# Side-chain changes in a minibinder against a PTS EIIA type-2 domain

The target was a PTS EIIA type-2 domain-containing protein from Gammaproteobacteria. The site combined helical, strand and loop surfaces, in which exposed leucines and alanines lay beside arginines and histidines.

Target sequence: MQQPLDNLLTPERTACQAPGVSKKRLFETIARIISEDQLSLSYDEIFAQFIAREKLGSTGLGAGIAIPHSRIDNCTQPLGTLITLAEPIDYDAPDGRQVDLVFALLVPSEAHQQHLDTLAHIARKFSDAEFCQRLRQAHNTAALYDLATG

The starting design was a 78-residue minibinder that met this site with two helices, chiefly the second.

Starting sequence: GLTKKDKKEILKFLKEQLKEFLKLFKKLIKQVEEFEKNLGDDKKGKEDFDKIFDILEAIHFRYFAVIHYLKNKVREAN

Predicted complex (target, then binder):
């Protein structure tokens, strides 16, 4: 049985039609969303961890999808953040396509095997083209959240 | 040249080989985690482990991106 995304998301970590400018600005947006939702986590550290992971190789999945992800100290549970972008951005994805659908994952630094399993689950979910199309068609954050978790 | 049937069979073979790679890679991850458990209070060893794990995770994620790409190419060939 696949783990539903609702265990990873909250409405506060969901953003519909966020400004699409660049990968760096996307990571800034993700860090802001997470740090405002999780006051024990530092914006600067979240941003640095996403940048550090991306340097090891693009976190683009292809077909307009990216799954930025990292591990961080002081995180007590996996945290998902779902973003659709108003304009697609360059992401160095393996298929050369720009990205407009983003699911960021931040996990406790000690969650080694669970991190790999959670990433695999997310990657398989976002390989469902019909699911991704419904997310892209959402008109507001509440609808986006409901589609992702329903 | 290669026929449409040949291309489909080649892609199926590649997907099967990538599945075998994942099985071996998961076994490697398990051995690396057992190594971490044996480090105790070795702070430098734990720092080296974290660097190695991050690289292994990046390889693991790349596997899913390759599988995703191949699935799309097989779909387009049909």

No experiments were involved, and all structures and binding outcomes described here were predicted by computation. Each candidate was made from, and compared with, the current lead, meaning the best design up to that point.

## 1. I29V

Set against the starting design, the I29V candidate showed superior predicted binding and became the current lead. In helix 1, Ile29 had rested on target Leu116, whereas the shorter valine met both Leu116 and Gln113. It may have fitted this helical surface more comfortably.

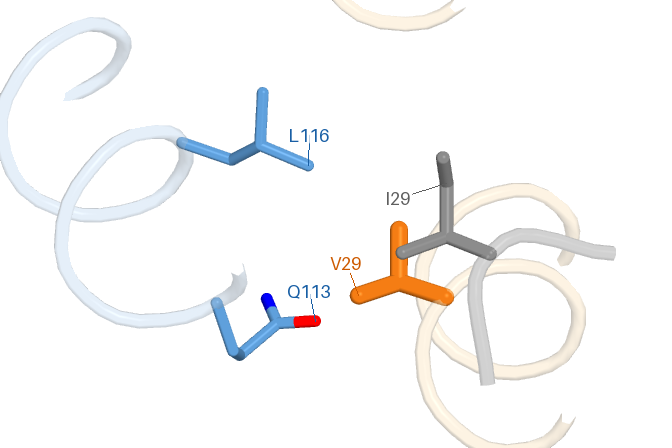
I29V beside target Gln113 and Leu116, with the old side chain in gray, the new one in orange and target residues in blue. Dashes in these pictures mark polar contacts in a single prediction; the text goes by what most predictions agree on, which may be fewer bonds.

## 2. F49W and A58R

With F49W and A58R in helix 2, predicted recognition of the target equalled that of the current lead, and neither was kept. Trp49 lost phenylalanine's contact with target His112, while Arg58 stayed against target Leu56 and added a hydrogen bond to its backbone. These effects may have cancelled, or both been small.

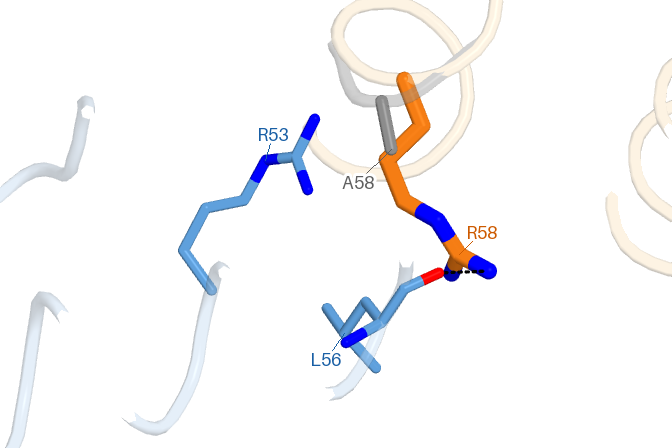
A58R with target Arg53 and Leu56.

## 3. V29L and D50Y

Modelled engagement likely remained steady with V29L and D50Y, so the current lead stood. Leu29 touched the same residues as valine. In helix 2, Tyr50 replaced a salt bridge to target Arg71 with packing against Arg71, Ser109 and His112, suggesting that this charge pair was replaceable.

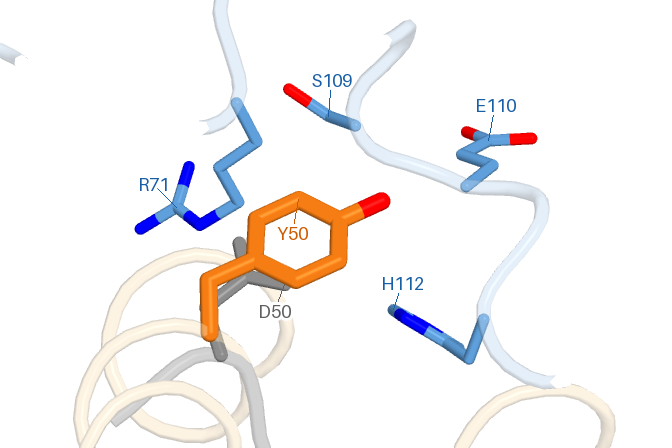
D50Y among target Arg71, Ser109, Glu110 and His112.

## 4. L22I and H60Y

Computationally, the binder carrying L22I and H60Y bound favorably compared with the current lead, and both changes were carried forward. Ile22, in helix 1, lost a marginal contact with target Arg124. In helix 2, His60 had lain on target Leu116, while Tyr60 reached Ala120. A larger ring covering that small hydrophobic residue was a plausible cause, although neither change was tested alone.

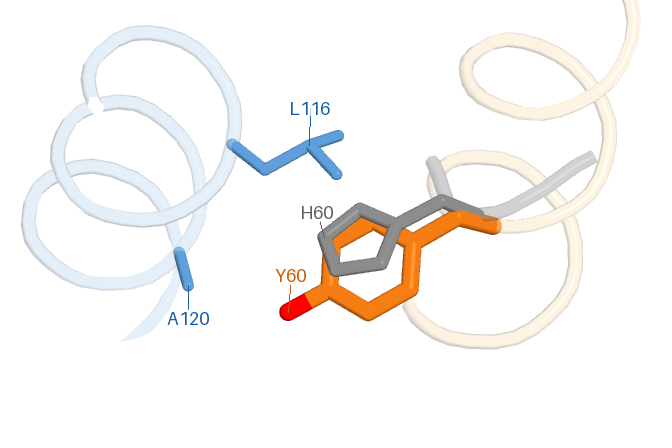
H60Y with target Leu116 and Ala120.

## 5. Y60R

Set against the current lead, Y60R gave inferior predicted binding and was discarded. Arg60 left target Ala120 for Leu116, hydrogen-bonding to its backbone, and binder Phe13, Leu24 and Phe64 lost contacts. A flexible, charged chain apparently suited this largely nonpolar patch less well than tyrosine's ring.

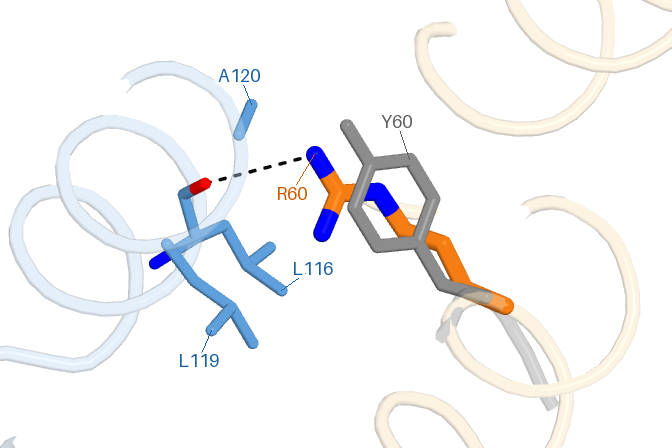
Y60R beside target Leu116, Leu119 and Ala120.

## 6. F13Y and F49I

With F13Y and F49I, predicted recognition was poorer than in the current lead, and the pair was dropped. Tyr13, in helix 1, kept target Pro94 and added Asp95, but Ile49 lost target His112. Binder Phe53 also separated from target Arg71 and Leu116, so the cost may have been indirect.

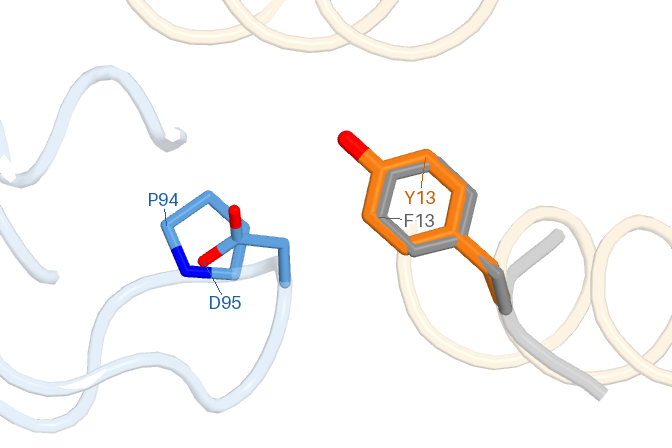
F13Y with target Pro94 and Asp95.

## 7. K27S

The modelled engagement of the K27S candidate likely held steady, and it was not adopted. Lys27, in helix 1, had only grazed target Lys55 and Leu56, so little was presumably lost when serine made no lasting contact.

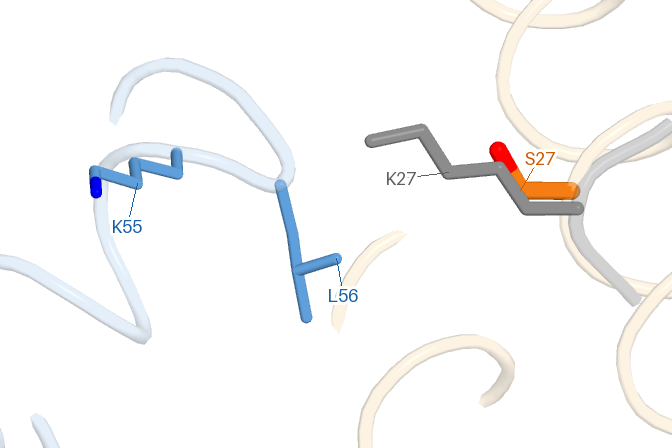
K27S with target Lys55 and Leu56.

## 8. D50E and F61W

Computationally, the binder carrying D50E and F61W bound comparably to the current lead, which was retained. Glu50 gained a salt bridge to target Arg71 but approached the like-charged Glu110. In helix 2, Trp61 kept phenylalanine's contacts, reached target Ala123 and hydrogen-bonded to the backbone of target Thr59 and Gly60. Charge repulsion may have offset a gain from the larger ring.

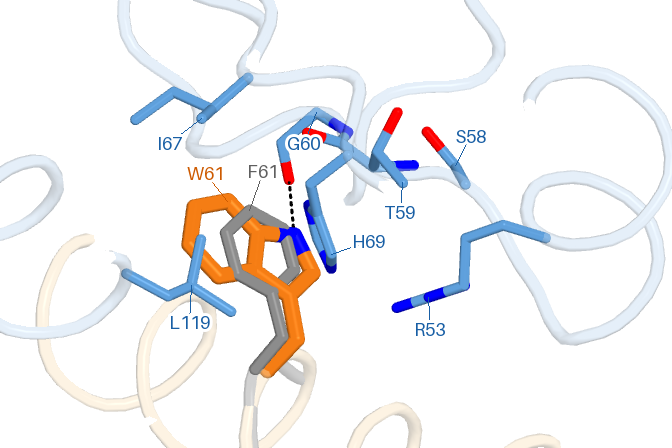
F61W among target Arg53, Ser58, Thr59, Gly60, Ile67, His69 and Leu119.

## 9. H68W

The predicted binding of H68W was indistinguishable from that of the current lead, so histidine stayed. Late in helix 2, His68 had touched target Leu61 and Ser127. Tryptophan also covered Gly62 and Ala63 of the target loop, without evident benefit.

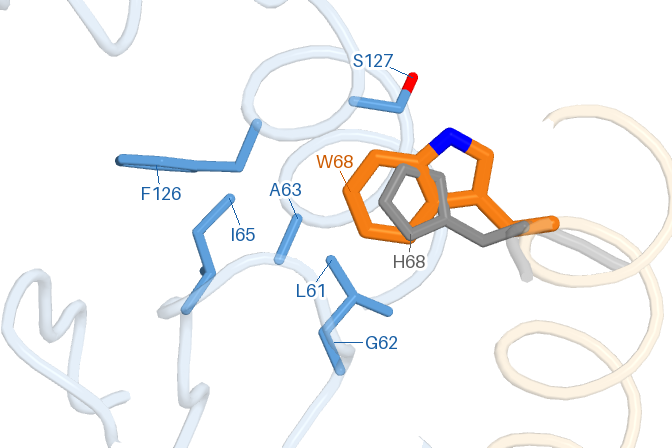
H68W among target Leu61, Gly62, Ala63, Ile65, Phe126 and Ser127.

## 10. F49Y

In the F49Y candidate, predicted recognition matched that of the current lead, and the change was set aside. Phe49 had leaned on target His112, which tyrosine merely brushed, suggesting that this ring contact contributed little.

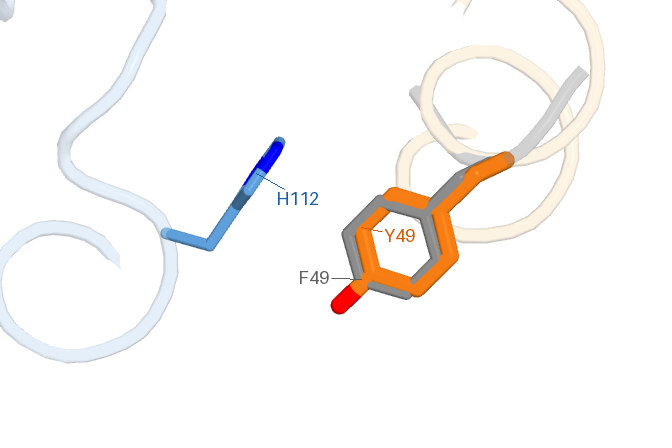
F49Y with target His112.

## 11. Q17E and A58L

With Q17E and A58L, modelled engagement likely faded sharply, and both were rejected. Glu17, in helix 1, lost a faint contact with target Pro94. Leu58 reached target Arg53 as well as Leu56, while binder Glu57 switched its salt bridge from target Arg53 to Arg71. The branched leucine may have crowded the original charge pair, though an effect of Glu17 could not be excluded.

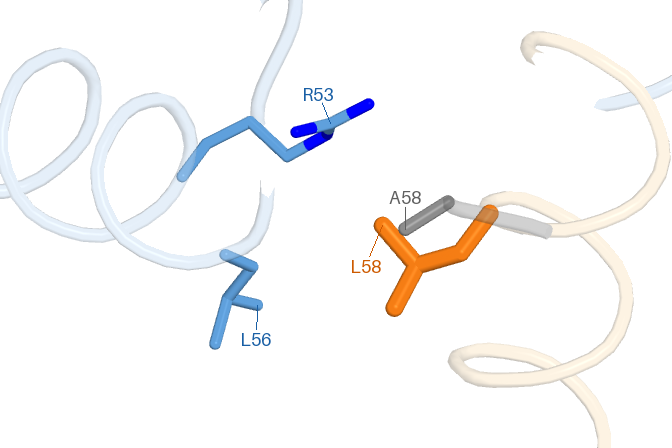
A58L with target Arg53 and Leu56.

## 12. I55L and Y60R

Computationally, the binder carrying I55L and Y60R bound unfavorably compared with the current lead and was not kept. Binder position 55, in helix 2, skimmed target Leu56 with either residue. Arg60 again exchanged target Ala120 for Leu116 and, given its earlier result alone, probably explained the decline.

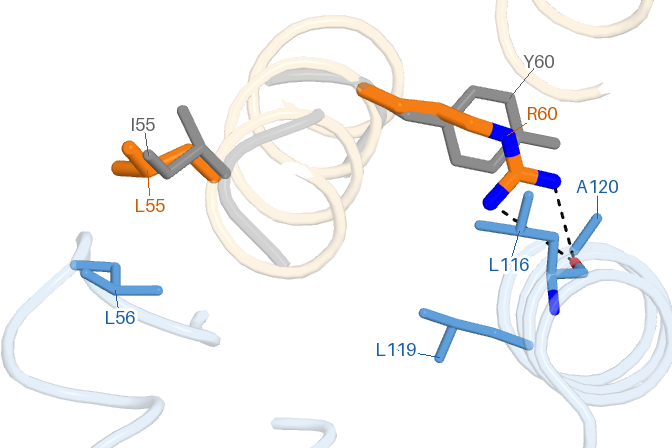
Y60R and I55L with target Leu56, Leu116, Leu119 and Ala120.

## 13. F61W and K71E

Set against the current lead, the candidate with F61W and K71E showed superior predicted binding and replaced it. Trp61 retained target Thr59, Leu61, Ile67, His69 and Leu119, traded Gly60 for Ala123, and hydrogen-bonded to the Thr59 backbone. Binder Lys26 also gained contacts with target Gln113 and Leu116.

An indole offers a broad nonpolar face and a hydrogen-bond donor, which plausibly suited this loop-lined pocket. Binder position 71 made no persistent contact before or after, but F61W was never tested alone, so the gain belonged to the pair.

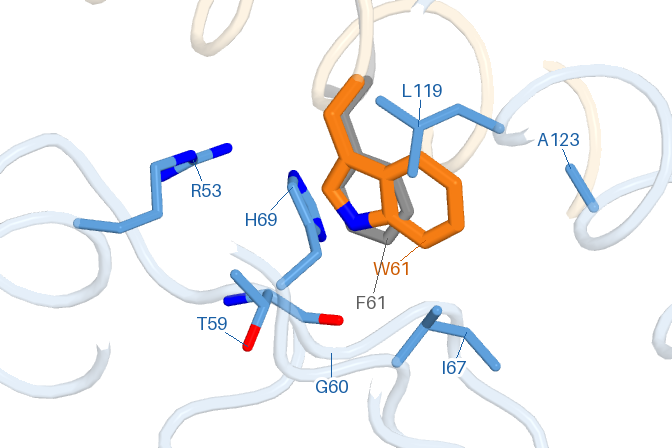
F61W among target Arg53, Thr59, Gly60, Ile67, His69, Leu119 and Ala123.

## 14. K26R and A65S

With K26R and A65S, predicted recognition fell below that of the current lead, which stood. Arg26, in helix 1, preserved the salt bridge to target Asp117 but lost the Gln113 hydrogen bond and the Leu116 contact. In helix 2, polar Ser65 loosened alanine's contact with target Leu61. Either loss could have mattered.

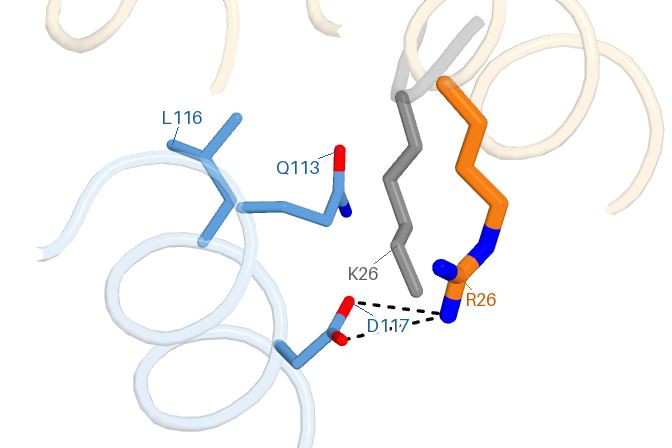
K26R beside target Gln113, Leu116 and Asp117.

## 15. E33R and F64M

Modelled engagement was likely unchanged by E33R and F64M, and neither was adopted. Binder position 33, in helix 1, only grazed target His112 with either charge. In helix 2, Met64 lay on target Leu119 and Ala120 rather than Ala120 and Ala123, suggesting that another hydrophobic side chain could serve.

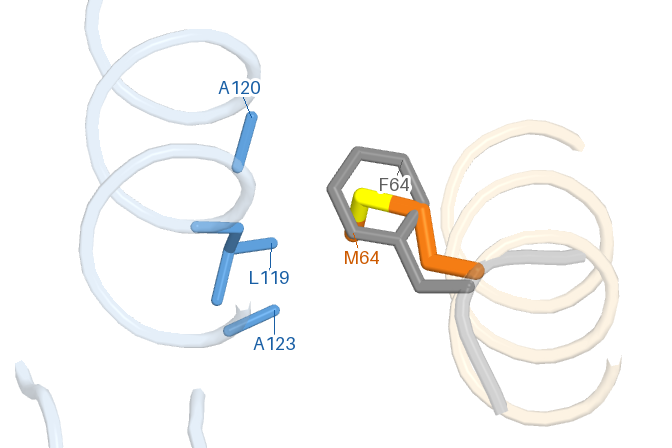
F64M with target Leu119, Ala120 and Ala123.

## 16. K26R and F53E

Computationally, the binder carrying K26R and F53E bound far less favorably than the current lead and was discarded. Arg26 kept only its salt bridge. Phe53, in helix 2, had spanned target Arg71, His112, His115 and Leu116, whereas glutamate made polar bonds to the first two and abandoned the others. Binder Glu57 also lost its bonds to target Arg53 and His69. The new polar contacts apparently could not replace the lost packing.

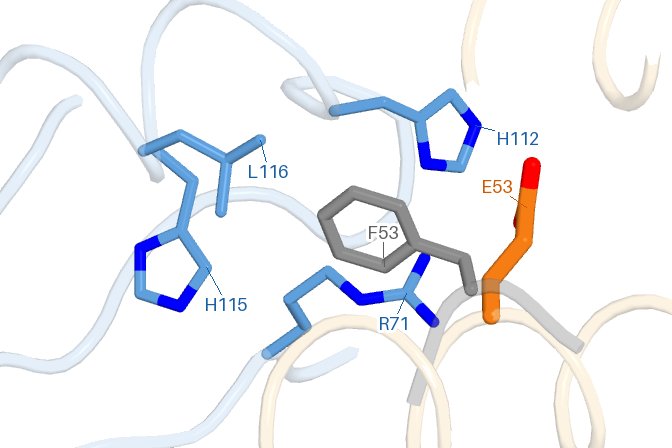
F53E among target Arg71, His112, His115 and Leu116.

## 17. V29A and N72T

Against the current lead, V29A with N72T gave inferior predicted binding and was dropped. Ala29 scarcely reached target Leu116, where valine had rested, and binder Lys26 lost its hold on target Gln113 and Leu116. Binder position 72 remained peripheral, shifting from target Ala63 to Arg97. Alanine was perhaps too small to support this patch.

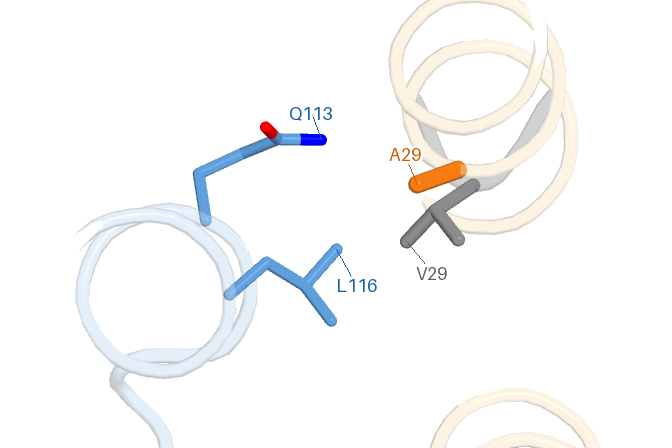
V29A beside target Gln113 and Leu116.

## 18. F49R

In the F49R candidate, predicted recognition equalled that of the current lead, which stayed in place. Arginine gave up the contact with target His112, reinforcing the inference that a ring was dispensable here.

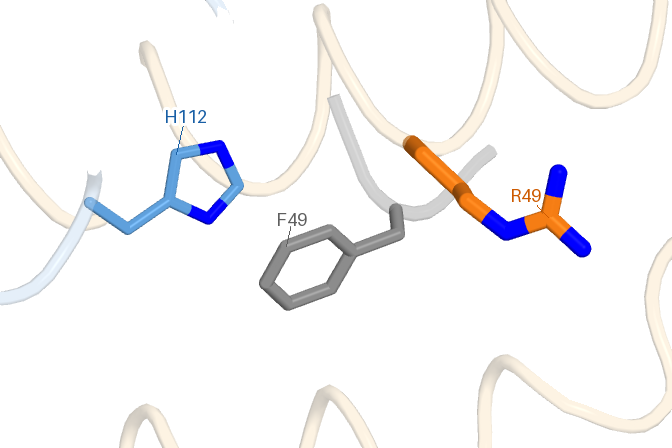
F49R with target His112.

## 19. F25L and F53G

With F25L and F53G, modelled engagement likely weakened greatly, and neither was kept. Leu25, in helix 1, lost a slight contact with target Leu116. Gly53 retained only a trace of the target His112 contact and none with Arg71, His115 or Leu116. Removing this ring probably left a gap, and glycine may also have destabilized the helix, although the two changes were not separated.

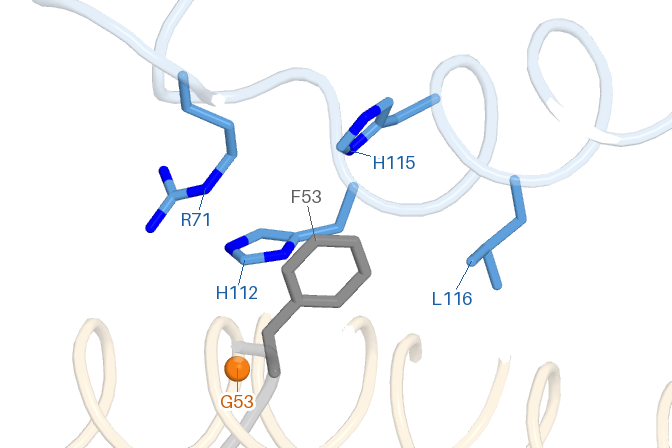
F53G among target Arg71, His112, His115 and Leu116.

## The final design and the target's preferences

Candidate 13 was the best design overall, carrying L22I, I29V, H60Y, F61W and K71E. Its predicted binding was far better than that of the starting design, and its interface was modelled with confidence.

Final sequence: GLTKKDKKEILKFLKEQLKEFIKLFKKLVKQVEEFEKNLGDDKKGKEDFDKIFDILEAIYWRYFAVIHYLENKVREAN

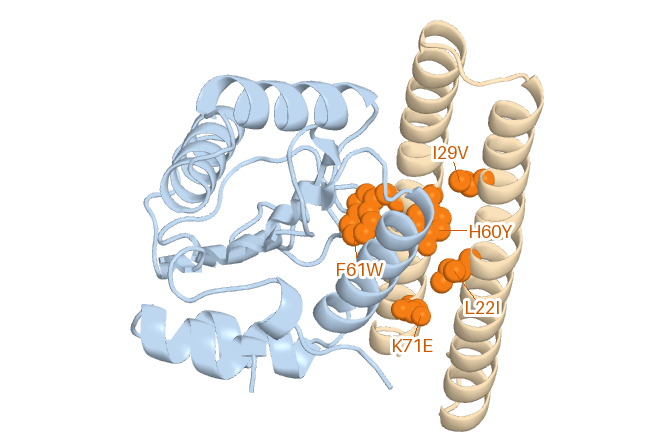
The final complex, with the target in pale blue, the binder in pale orange and side chains that differ from the start as orange spheres.

The predictions favored an aromatic face on binder helix 2: Phe53 across target Arg71, His112, His115 and Leu116, Tyr60 on the target helix bearing Leu116 and Ala120, and Trp61 between that helix and the Thr59 loop. Acidic binder residues complemented this face, with Asp50 and Asp54 at target Arg71 and Glu57 at target Arg53 and His69, although Asp54 and Glu57 were never varied. In helix 1, the favored design placed a medium-sized hydrophobic residue, Val29, on target Leu116 and paired Lys26 with target Asp117.

Binder positions 27, 49 and 68 tolerated single changes, and 33, 50 and 64 appeared tolerant in pairs. The predictions disfavored arginine at binder position 60. On the less direct evidence of paired changes, they also argued against removing the ring at 53, placing leucine at 58, shrinking 29 to alanine or exchanging Lys26 for arginine.